# Substitutions in a minibinder for a Thermofilum DUF3211 protein

The target is a DUF3211 domain-containing protein from Thermofilum sp.

Target sequence: MQNFRLANPEALVDIYRRVAQEAAPAKNVSRGGADLRKLDEAGSNLELVITYVYKPGRFAKEKTVVAVVPVKRAENGVFVGEVGATVIRVLSMKKGNLEEEWSGSLEEAKAQLPEVVGAFEADMEALTKTLSKRS

Starting binder sequence: MDRFSAEERELGGHPYAFMLARQFRRAVRDAGGDPAARRAIRRRFRAYFEEELENVSDPEARRRYRRAFERLLRAYE

In silico complex, binder last:
């Protein structure tokens, strides 16, 4: 899985949203949105937080699935999205309480949520291509 | 699961707030237009949402998320 690179991380969410809007539909998966989260005061460690909704059937409970992609500033000042280090989180709500049902690496998530991971990988491939064209 | 409102998409970076917005819309839809039920649901979900906002340390993000959620609530007055 290729990393993506960009000079100005503030543009990342808007570019992702465009990619997601143009993406082919994914079976049982809807794209819920994204934001960029700052992890330190310097702004060198960011996270691209992407939300999916997974509903594998009419009677299955809907699950909120979150992909958290590390985005770090390299020595040359370019930000690098470390797609292979993505953490997948599955969230649920029980009686008004928000809970993390499961979390794991991208590799672990492929086994449990292949449709969501497939959509995520396609989105990251499209994002990487889009960012490469802008450079 | 079909479409997300503009407000839900604005909340997509805060997954728990996104989940609350989704559940709010479902609850109001299930109430079938009963005004008392709608008022109770709006009140309950506003409280849930404000509790989640306490976990958002960035004031600009908190304001953005609050504006999106309040707009959603007003759509179902």
């Amino acid at each position: 899985m290729q990393n993506f690179r960009l000079a100005n991380p503030e543009a990342l969410v808007d570019i992702y949203r465009r990619v997601a809007q143009e993406a082919a539909p994914a079976k049982n998966v809807s794209r819920g949105g994204a934001d960029l989260r700052k992890l330190d005061e310097a702004g060198s460690n960011l996270e691209l937080v992407i939300t999916y909704v997974y509903k594998p059937g009419r009677f299955a409970k809907e699950k909120t699935v979150v992909a958290v992609v590390p985005v770090k500033r390299a020595e040359n000042g370019v930000f690098v999205g470390e797609v292979g280090a993505t953490v997948i989180r599955v969230l649920s709500m029980k009686k008004g309480n928000l809970e993390e049902e499961w979390s794991g690496s991208l590799e672990e998530a492929k086994a449990q949520l292949p449709e969501v991971v497939g959509a995520f990988e396609a989105d990251m491939e499209a994002l990487t291509k889009t960012l490469s064209k802008r450079s | 699961m079909d479409r997300f409102s503009a407000e839900e998409r604005e909340l997509g970076g805060h997954p728990y707030a996104f989940m609350l917005a989704r559940q709010f819309r479902r609850a109001v839809r299930d109430a079938g237009g009963d005004p008392a039920a709608r008022r109770a649901i709006r009140r309950r979900f506003r409280a849930y949402f404000e509790e989640e906002l306490e976990n958002v340390s960035d004031p600009e993000a908190r304001r953005r998320y609050r504006r999106a959620f309040e707009r959603l609530l007003r759509a179902y007055e």

All structures and outcomes here are computed predictions, not experimental measurements.

## Trial 1

Are Met1Val and Phe4Leu, in the binder's opening loop, worth making?

Result: Probably, yes. A large gain in binding is predicted.

Met1 lies across the target's residues 28–30 and 53–55, while Val1 touches just Val53 and Lys55. Leu4 keeps Phe4's contact with target Val53 but gives up Ser30, Arg31 and Gly32. Binder Phe18 also reaches target Thr64. Smaller side chains may let the binder seat better, though neither substitution is tested alone. This design becomes the parent, the best so far, on which new trials build.

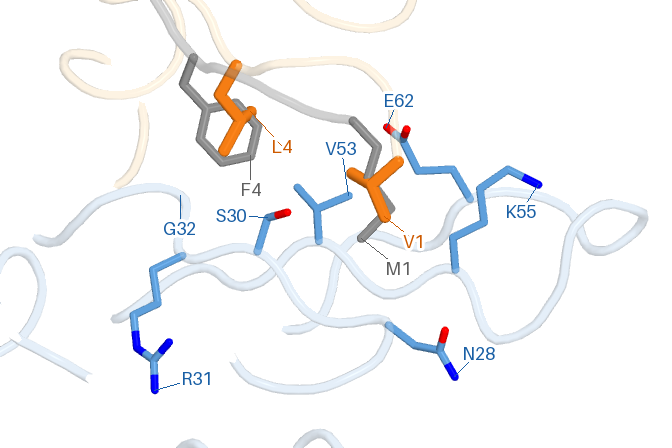
Met1Val and Phe4Leu near target Ser30, Val53 and Lys55, with old side chains gray, new ones orange and target residues blue. Only one of the repeated predictions is pictured each time, with dashes for its possible hydrogen bonds; the discussion ignores those that don't recur across predictions.

## Trial 2

In what direction, if any, would Tyr16Phe in helix 2 and Glu52Phe in helix 3 move binding?

Result: Sharply downward, the prediction says.

Without its hydroxyl, residue 16 trades target Leu91 for Met93 while keeping Leu98. Glu52 only grazes Leu98, and Phe52 finds no lasting partner, so its added hydrophobic surface probably goes unused. Binder Tyr65 also loses its hydrogen bond to target Asp35.

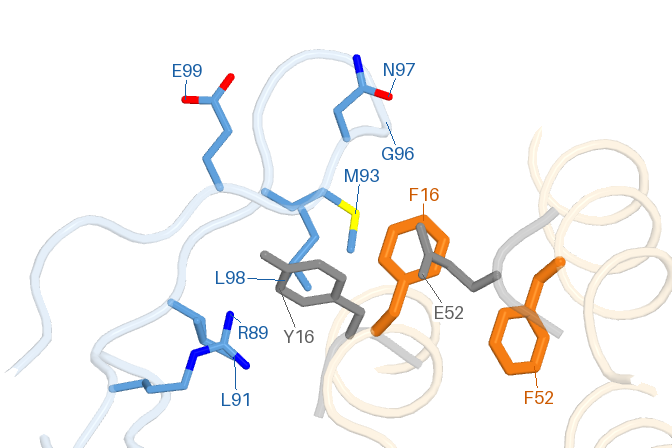
Tyr16Phe and Glu52Phe with target Leu91, Met93 and Leu98.

## Trial 3

Would Arg9Leu and Gly12Lys, both in helix 1, strengthen, weaken or preserve binding?

Result: Weaken it greatly, by this estimate.

In the parent, Arg9 rests against target Gly32, and Gly12's backbone hydrogen-bonds to target Thr51. The variant cannot be placed reliably on the target. Lysine may not fit where the backbone approaches so closely, but Arg9Leu could also be responsible.

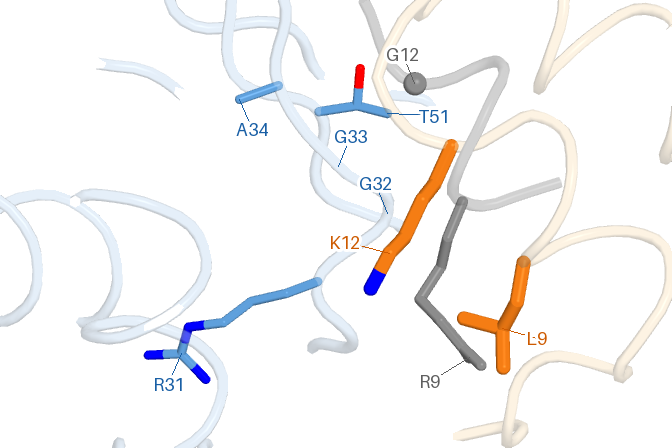
Arg9Leu and Gly12Lys with target Gly32 and Thr51.

## Trial 4

Is it worth putting Phe18Val and Leu20Lys into helix 2?

Result: Probably not; binding is predicted to fall steeply.

Phe18 spans the target's Gly32, Thr51, Val53 and Thr64, and Leu20 meets its Leu98. No convincing complex emerges for the variant. Valine probably cannot cover the ring's footprint, and lysine brings charge to a hydrophobic contact.

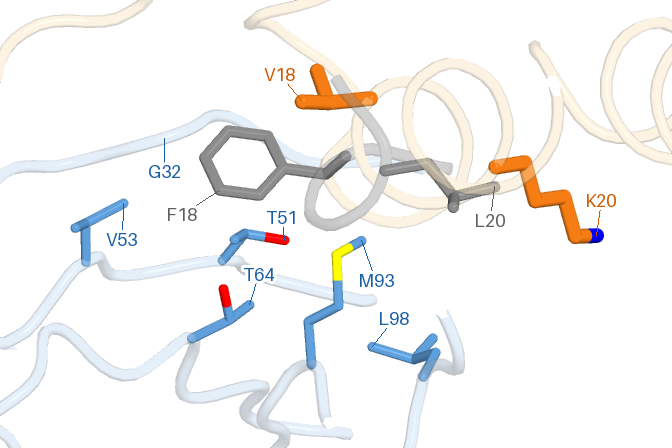
Phe18Val and Leu20Lys with target Thr51, Val53 and Leu98.

## Trial 5

Which way, if any, would Val1Ala in the opening loop and Arg26Pro in helix 2 shift binding?

Result: Downward, according to the prediction.

Ala1 loses valine's hold on target Val53 and Lys55, and binder Leu4 also leaves Val53. Pro26 gives up arginine's faint contact with target Glu62. Alanine may be too short, or proline may disturb the helix. The parent stays.

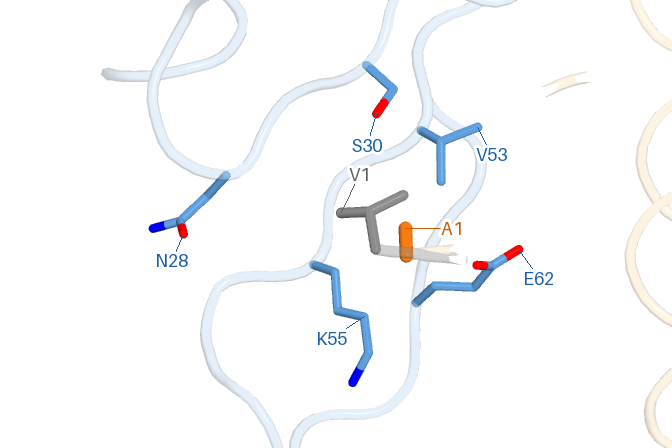
Val1Ala with target Val53 and Lys55.

## Trial 6

What is your best estimate for binding with Leu4Met in the opening loop and Glu8Ala in helix 1?

Result: It weakens greatly, by this estimate.

Leu4 sits against target Val53, while Glu8 merely brushes target Gly32. The variant's position on the target is uncertain. Flexible methionine may fit less well than branched leucine, but these few contacts do not explain so large a drop.

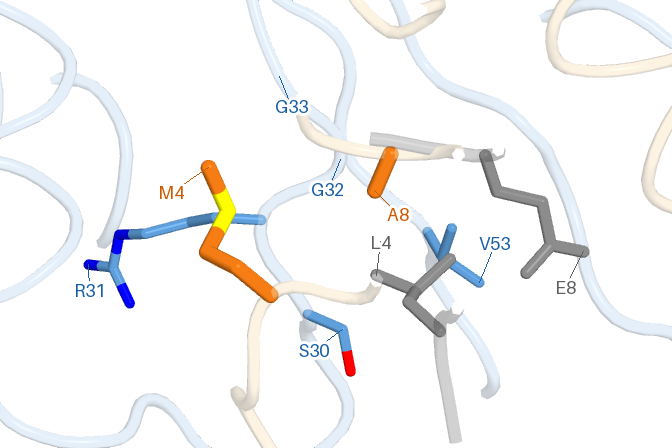
Leu4Met and Glu8Ala, laid onto the parent's pose, with target Gly32 and Val53.

## Trial 7

Would Met19Leu in helix 2 and Ala61Lys in helix 4 be worthwhile?

Result: Probably, yes. Binding is predicted to improve.

Leu19 keeps methionine's contacts with the target's Leu91, Ser92, Met93 and Leu98. Ala61 has no steady partner, whereas Lys61 forms a salt bridge with target Asp35 and a hydrogen bond to the backbone of Leu36. Binder Phe45 and Tyr48 also join target Met93. The charge pair is an appealing explanation, but the substitutions are not separated. Both enter the parent.

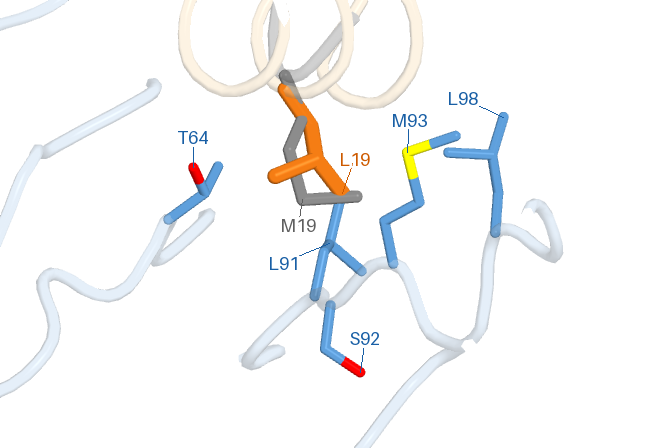
Met19Leu with target Leu91, Ser92, Met93 and Leu98.

## Trial 8

In what direction, if any, would Arg3Pro in the opening loop and Ala6Glu in helix 1 move binding?

Result: Neither; predicted binding stays about the same.

Neither position holds a contact with the target before or after, which probably explains the tolerance, although binder Leu4 slips off target Ser30. The parent is retained.

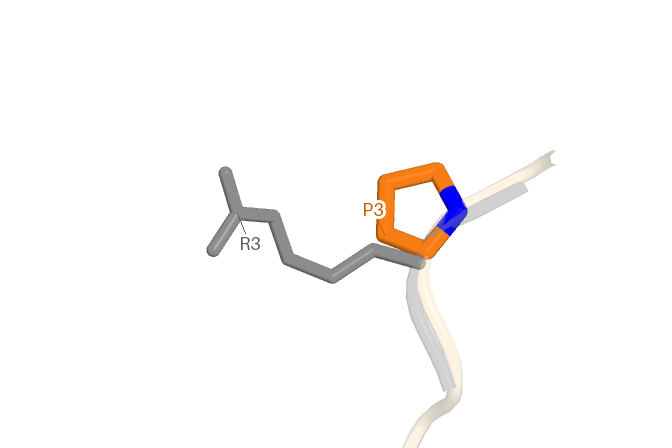
Arg3Pro, with no target residue close enough to be drawn.

## Trial 9

Does Arg22Leu, in helix 2, strengthen, weaken or preserve binding?

Result: It strengthens binding, by this estimate.

Arg22 forms a salt bridge with target Glu62; Leu22 instead settles against target Val53. Elsewhere, binder Asp2 gains a backbone hydrogen bond to target Ser30, Pro15 reaches target Thr51, and Tyr16 hydrogen-bonds to target Arg89, while Leu19 leaves Leu98. Salt bridges compete with water, so covering a hydrophobic valine may be worth more here. Leu22 is carried forward.

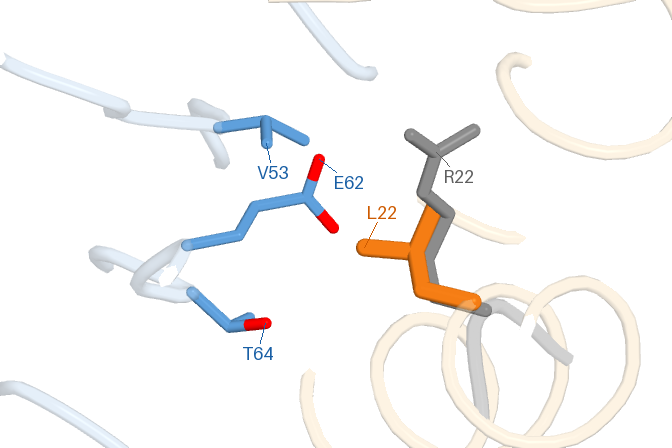
Arg22Leu with target Val53, Glu62 and Thr64.

## Trial 10

Is it worth restoring two methionines, with Val1Met in the opening loop and Leu19Met in helix 2?

Result: Probably not; a large fall in binding is predicted.

Val1 by now touches the target's residues 28–30, Val53 and Lys55, and Met1 adds Tyr54. Met19 adds target Met93 and Leu98. Yet the contacts that binder Asp2, Pro15 and Tyr16 gained with Leu22 vanish. Longer side chains may reach further at the expense of their neighbors' fit.

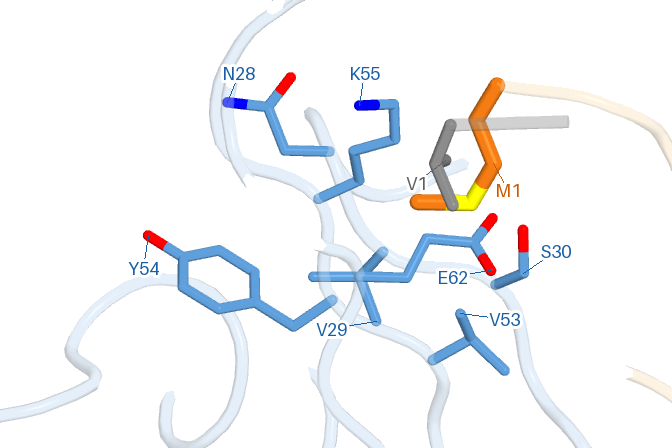
Val1Met with target Val53, Tyr54 and Lys55.

## Trial 11

Where would Gly12Asn in helix 1 and Leu20Ile in helix 2 take binding?

Result: Far downward, in the prediction.

The parent's Gly12 hydrogen-bonds to target Thr51, and Leu20 contacts target Met93 and Leu98. The variant has no dependable docked structure. Asparagine may crowd the backbone contact, as suspected for lysine, though isoleucine's different branching could also matter.

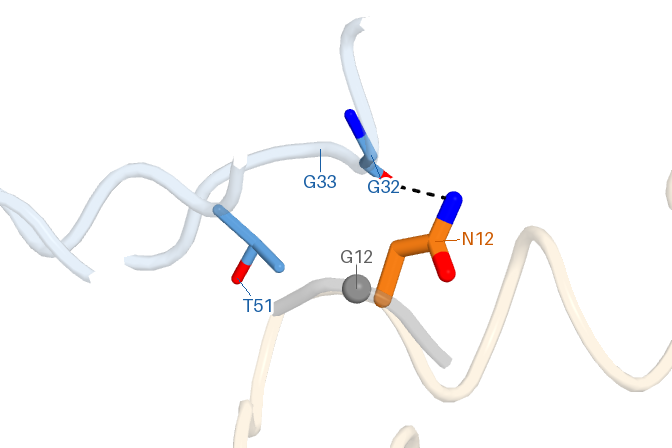
Gly12Asn with target Gly32, Gly33 and Thr51.

## Trial 12

Would you expect Arg9Tyr, in helix 1, to strengthen, weaken or preserve binding?

Result: Weaken it considerably, by this estimate.

Arg9 now only skims the target's Arg31, Gly32 and Gly33. Tyr9 presses against both glycines and target Arg17, but binder Leu4 loses target Ser30 and Val53, and Pro15 loses Thr51. The ring's new contacts evidently do not make up for removing arginine.

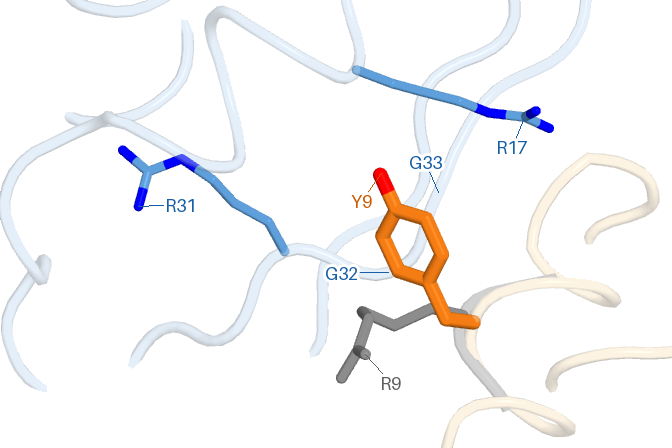
Arg9Tyr with target Arg17, Gly32 and Gly33.

## Trial 13

Is Leu20Lys, in helix 2, worth trying by itself?

Result: Probably not; predicted binding drops sharply.

Leu20 lies against target Met93 and Leu98, and with lysine no trustworthy binding arrangement is found. These hydrophobic partners offer nothing to offset a charge, a likely reason why this substitution does such damage even without Phe18Val.

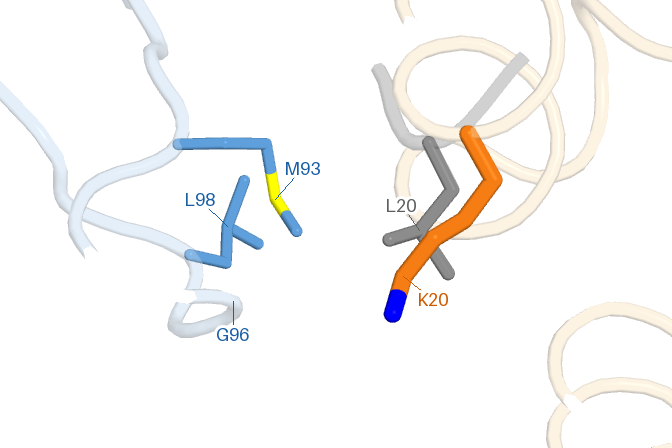
Leu20Lys with target Met93, Gly96 and Leu98.

## Trial 14

Which way, if any, would Tyr16Phe and Leu19His in helix 2 move binding?

Result: Steeply downward, as modelled.

Phe16 keeps the target's Leu91, Leu98 and Glu99 but cannot hydrogen-bond to Arg89. His19 retains leucine's contacts with target Thr64, Leu91 and Ser92, adding a hydrogen bond to Thr64. Binder Asp2 and Pro15 lose their links to target Ser30 and Thr51. The missing hydroxyl or a polar ring beside Leu91 could be the cost.

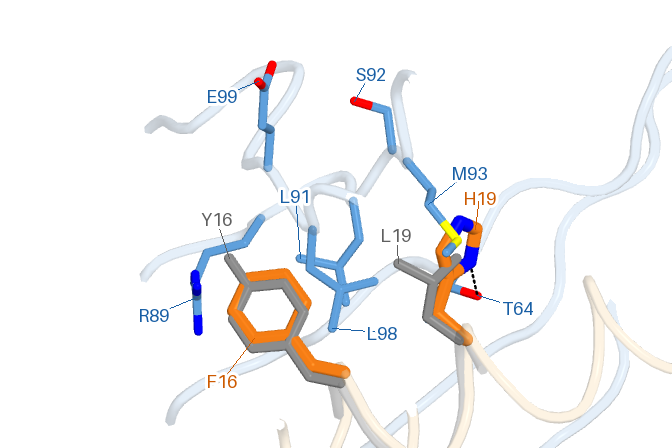
Tyr16Phe and Leu19His with target Thr64, Arg89 and Leu91.

## Trial 15

Would Gly13Lys, in helix 1, leave binding stronger, weaker or unchanged?

Result: Much weaker, by this estimate.

Gly13 lightly touches the target's Gly33, Ala34 and Asp35. Lysine might seem a good partner for that aspartate, but the variant cannot be docked with confidence. There may be no room for a side chain.

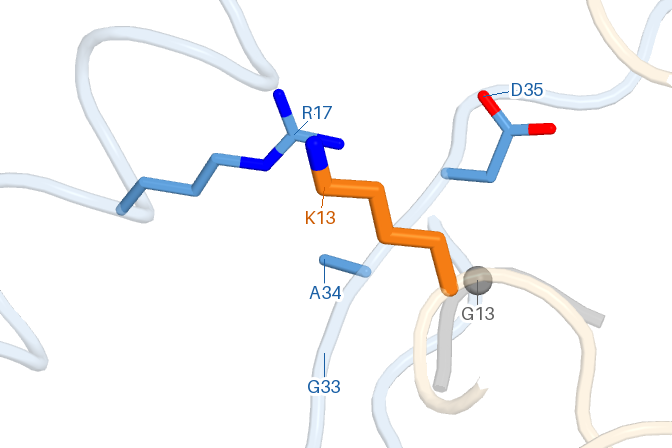
Gly13Lys, laid onto the parent's pose, with target Gly33, Ala34 and Asp35.

## Trial 16

Is a smaller substitution at the same position, Gly13Ser, worth making?

Result: Probably not; a large loss of binding is predicted.

Even small, uncharged serine facing the target's Gly33, Ala34 and Asp35 leaves the complex poorly defined. This points to lack of space rather than charge: glycine's light contact may conceal a very close approach.

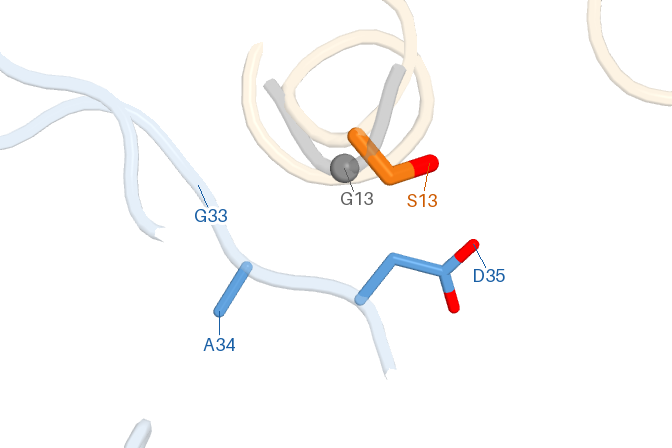
Gly13Ser with target Gly33, Ala34 and Asp35.

## Trial 17

In what direction would Tyr16Asn and Phe18Glu, in helix 2, push binding?

Result: Strongly downward, the prediction indicates.

Tyr16 covers target Leu91 and Leu98 and bonds to Arg89, while Phe18 spans the surface around target Thr51 and Val53. With both rings gone, no reliable placement remains. Smaller polar side chains probably cannot replace that broad packing.

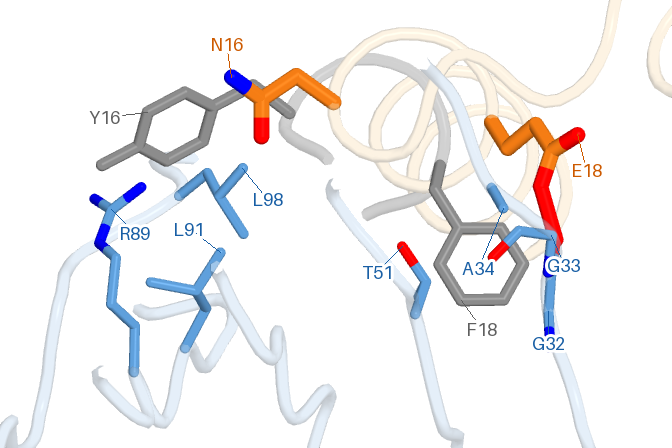
Tyr16Asn and Phe18Glu with target Thr51, Arg89, Leu91 and Leu98.

## Trial 18

Do Val1Met in the opening loop and Gln23Tyr in helix 2 strengthen, weaken or preserve binding?

Result: They weaken it greatly, by this estimate.

Met1 gains target Tyr54 but loses Val53, and Tyr23 simply keeps glutamine's contact with target Met93. Binder Leu22 also leaves Val53, and Asp2 loses its bond to target Ser30. As in trial 10, methionine may unsettle the loop, though it again has a companion substitution.

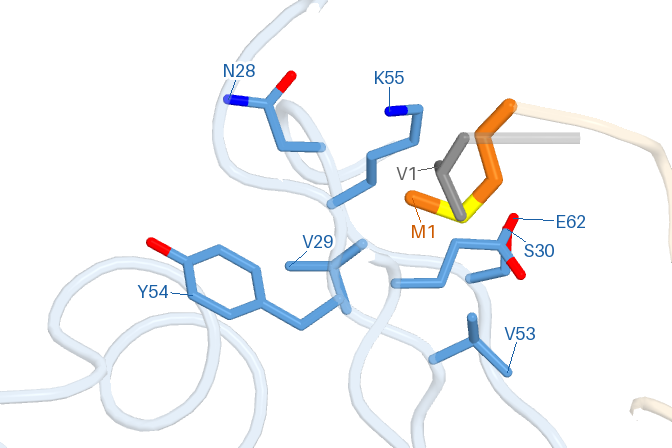
Val1Met with target Ser30, Val53 and Tyr54.

## Trial 19

Would Arg9Asn, in helix 1, be worth it?

Result: Probably not; binding is predicted to fall markedly.

Asn9 skims the target's Arg31, Gly32 and Gly33 just as arginine does, yet binder Leu19 loses target Thr64 and Leu22 loses Val53. Since tyrosine also fares poorly, arginine's length or charge may matter in a way its direct contacts do not reveal.

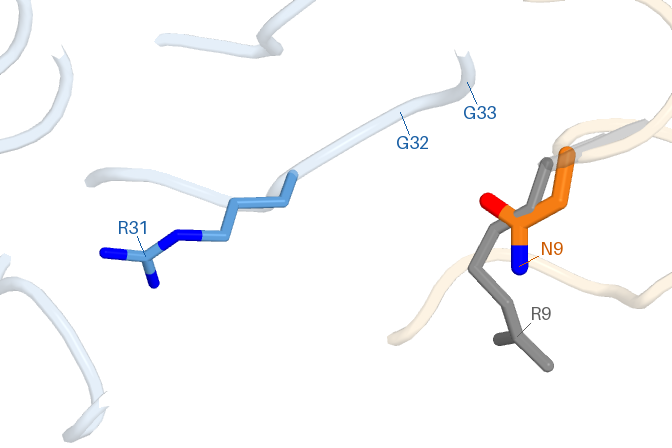
Arg9Asn with target Arg31, Gly32 and Gly33.

## What this target wants from a binder

The best design comes from trial 9 and carries Met1Val, Phe4Leu, Met19Leu, Arg22Leu and Ala61Lys. It is predicted to bind far better than the start, with a confidently modelled interface.

Final binder sequence: VDRLSAEERELGGHPYAFLLALQFRRAVRDAGGDPAARRAIRRRFRAYFEEELENVSDPEKRRRYRRAFERLLRAYE

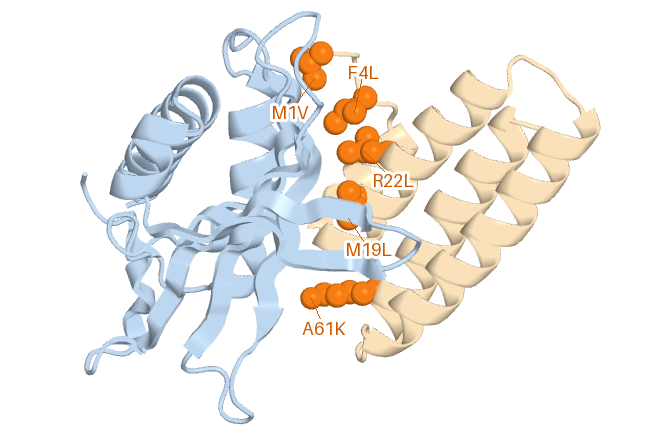
The final complex, with the target pale blue, the binder pale orange and side chains that differ from the start as orange spheres.

The predictions favor compact hydrophobic side chains around the target's Val53, supplied by binder Val1, Leu4 and Leu22, alongside the ring of Phe18. Pro15 covers target Val49, Thr51 and Val66. Against the target's Leu91, Met93 and Leu98, the favored set is Tyr16, Leu19 and Leu20, with the tyrosine also bonding to target Arg89. Binder Lys61 complements target Asp35. Helix 1 does best with Gly12 and Gly13, which appear to allow a close approach, and with Arg9.

The clearest things to avoid, each tested alone, are a side chain at binder position 13, lysine at 20, and tyrosine or asparagine at 9. Paired substitutions also caution against replacing Gly12, Tyr16 or Phe18, and against methionine at 1, 4 or 19. Above all, the predictions favor side chains that fit without disturbing their neighbors over those that merely touch more of the target.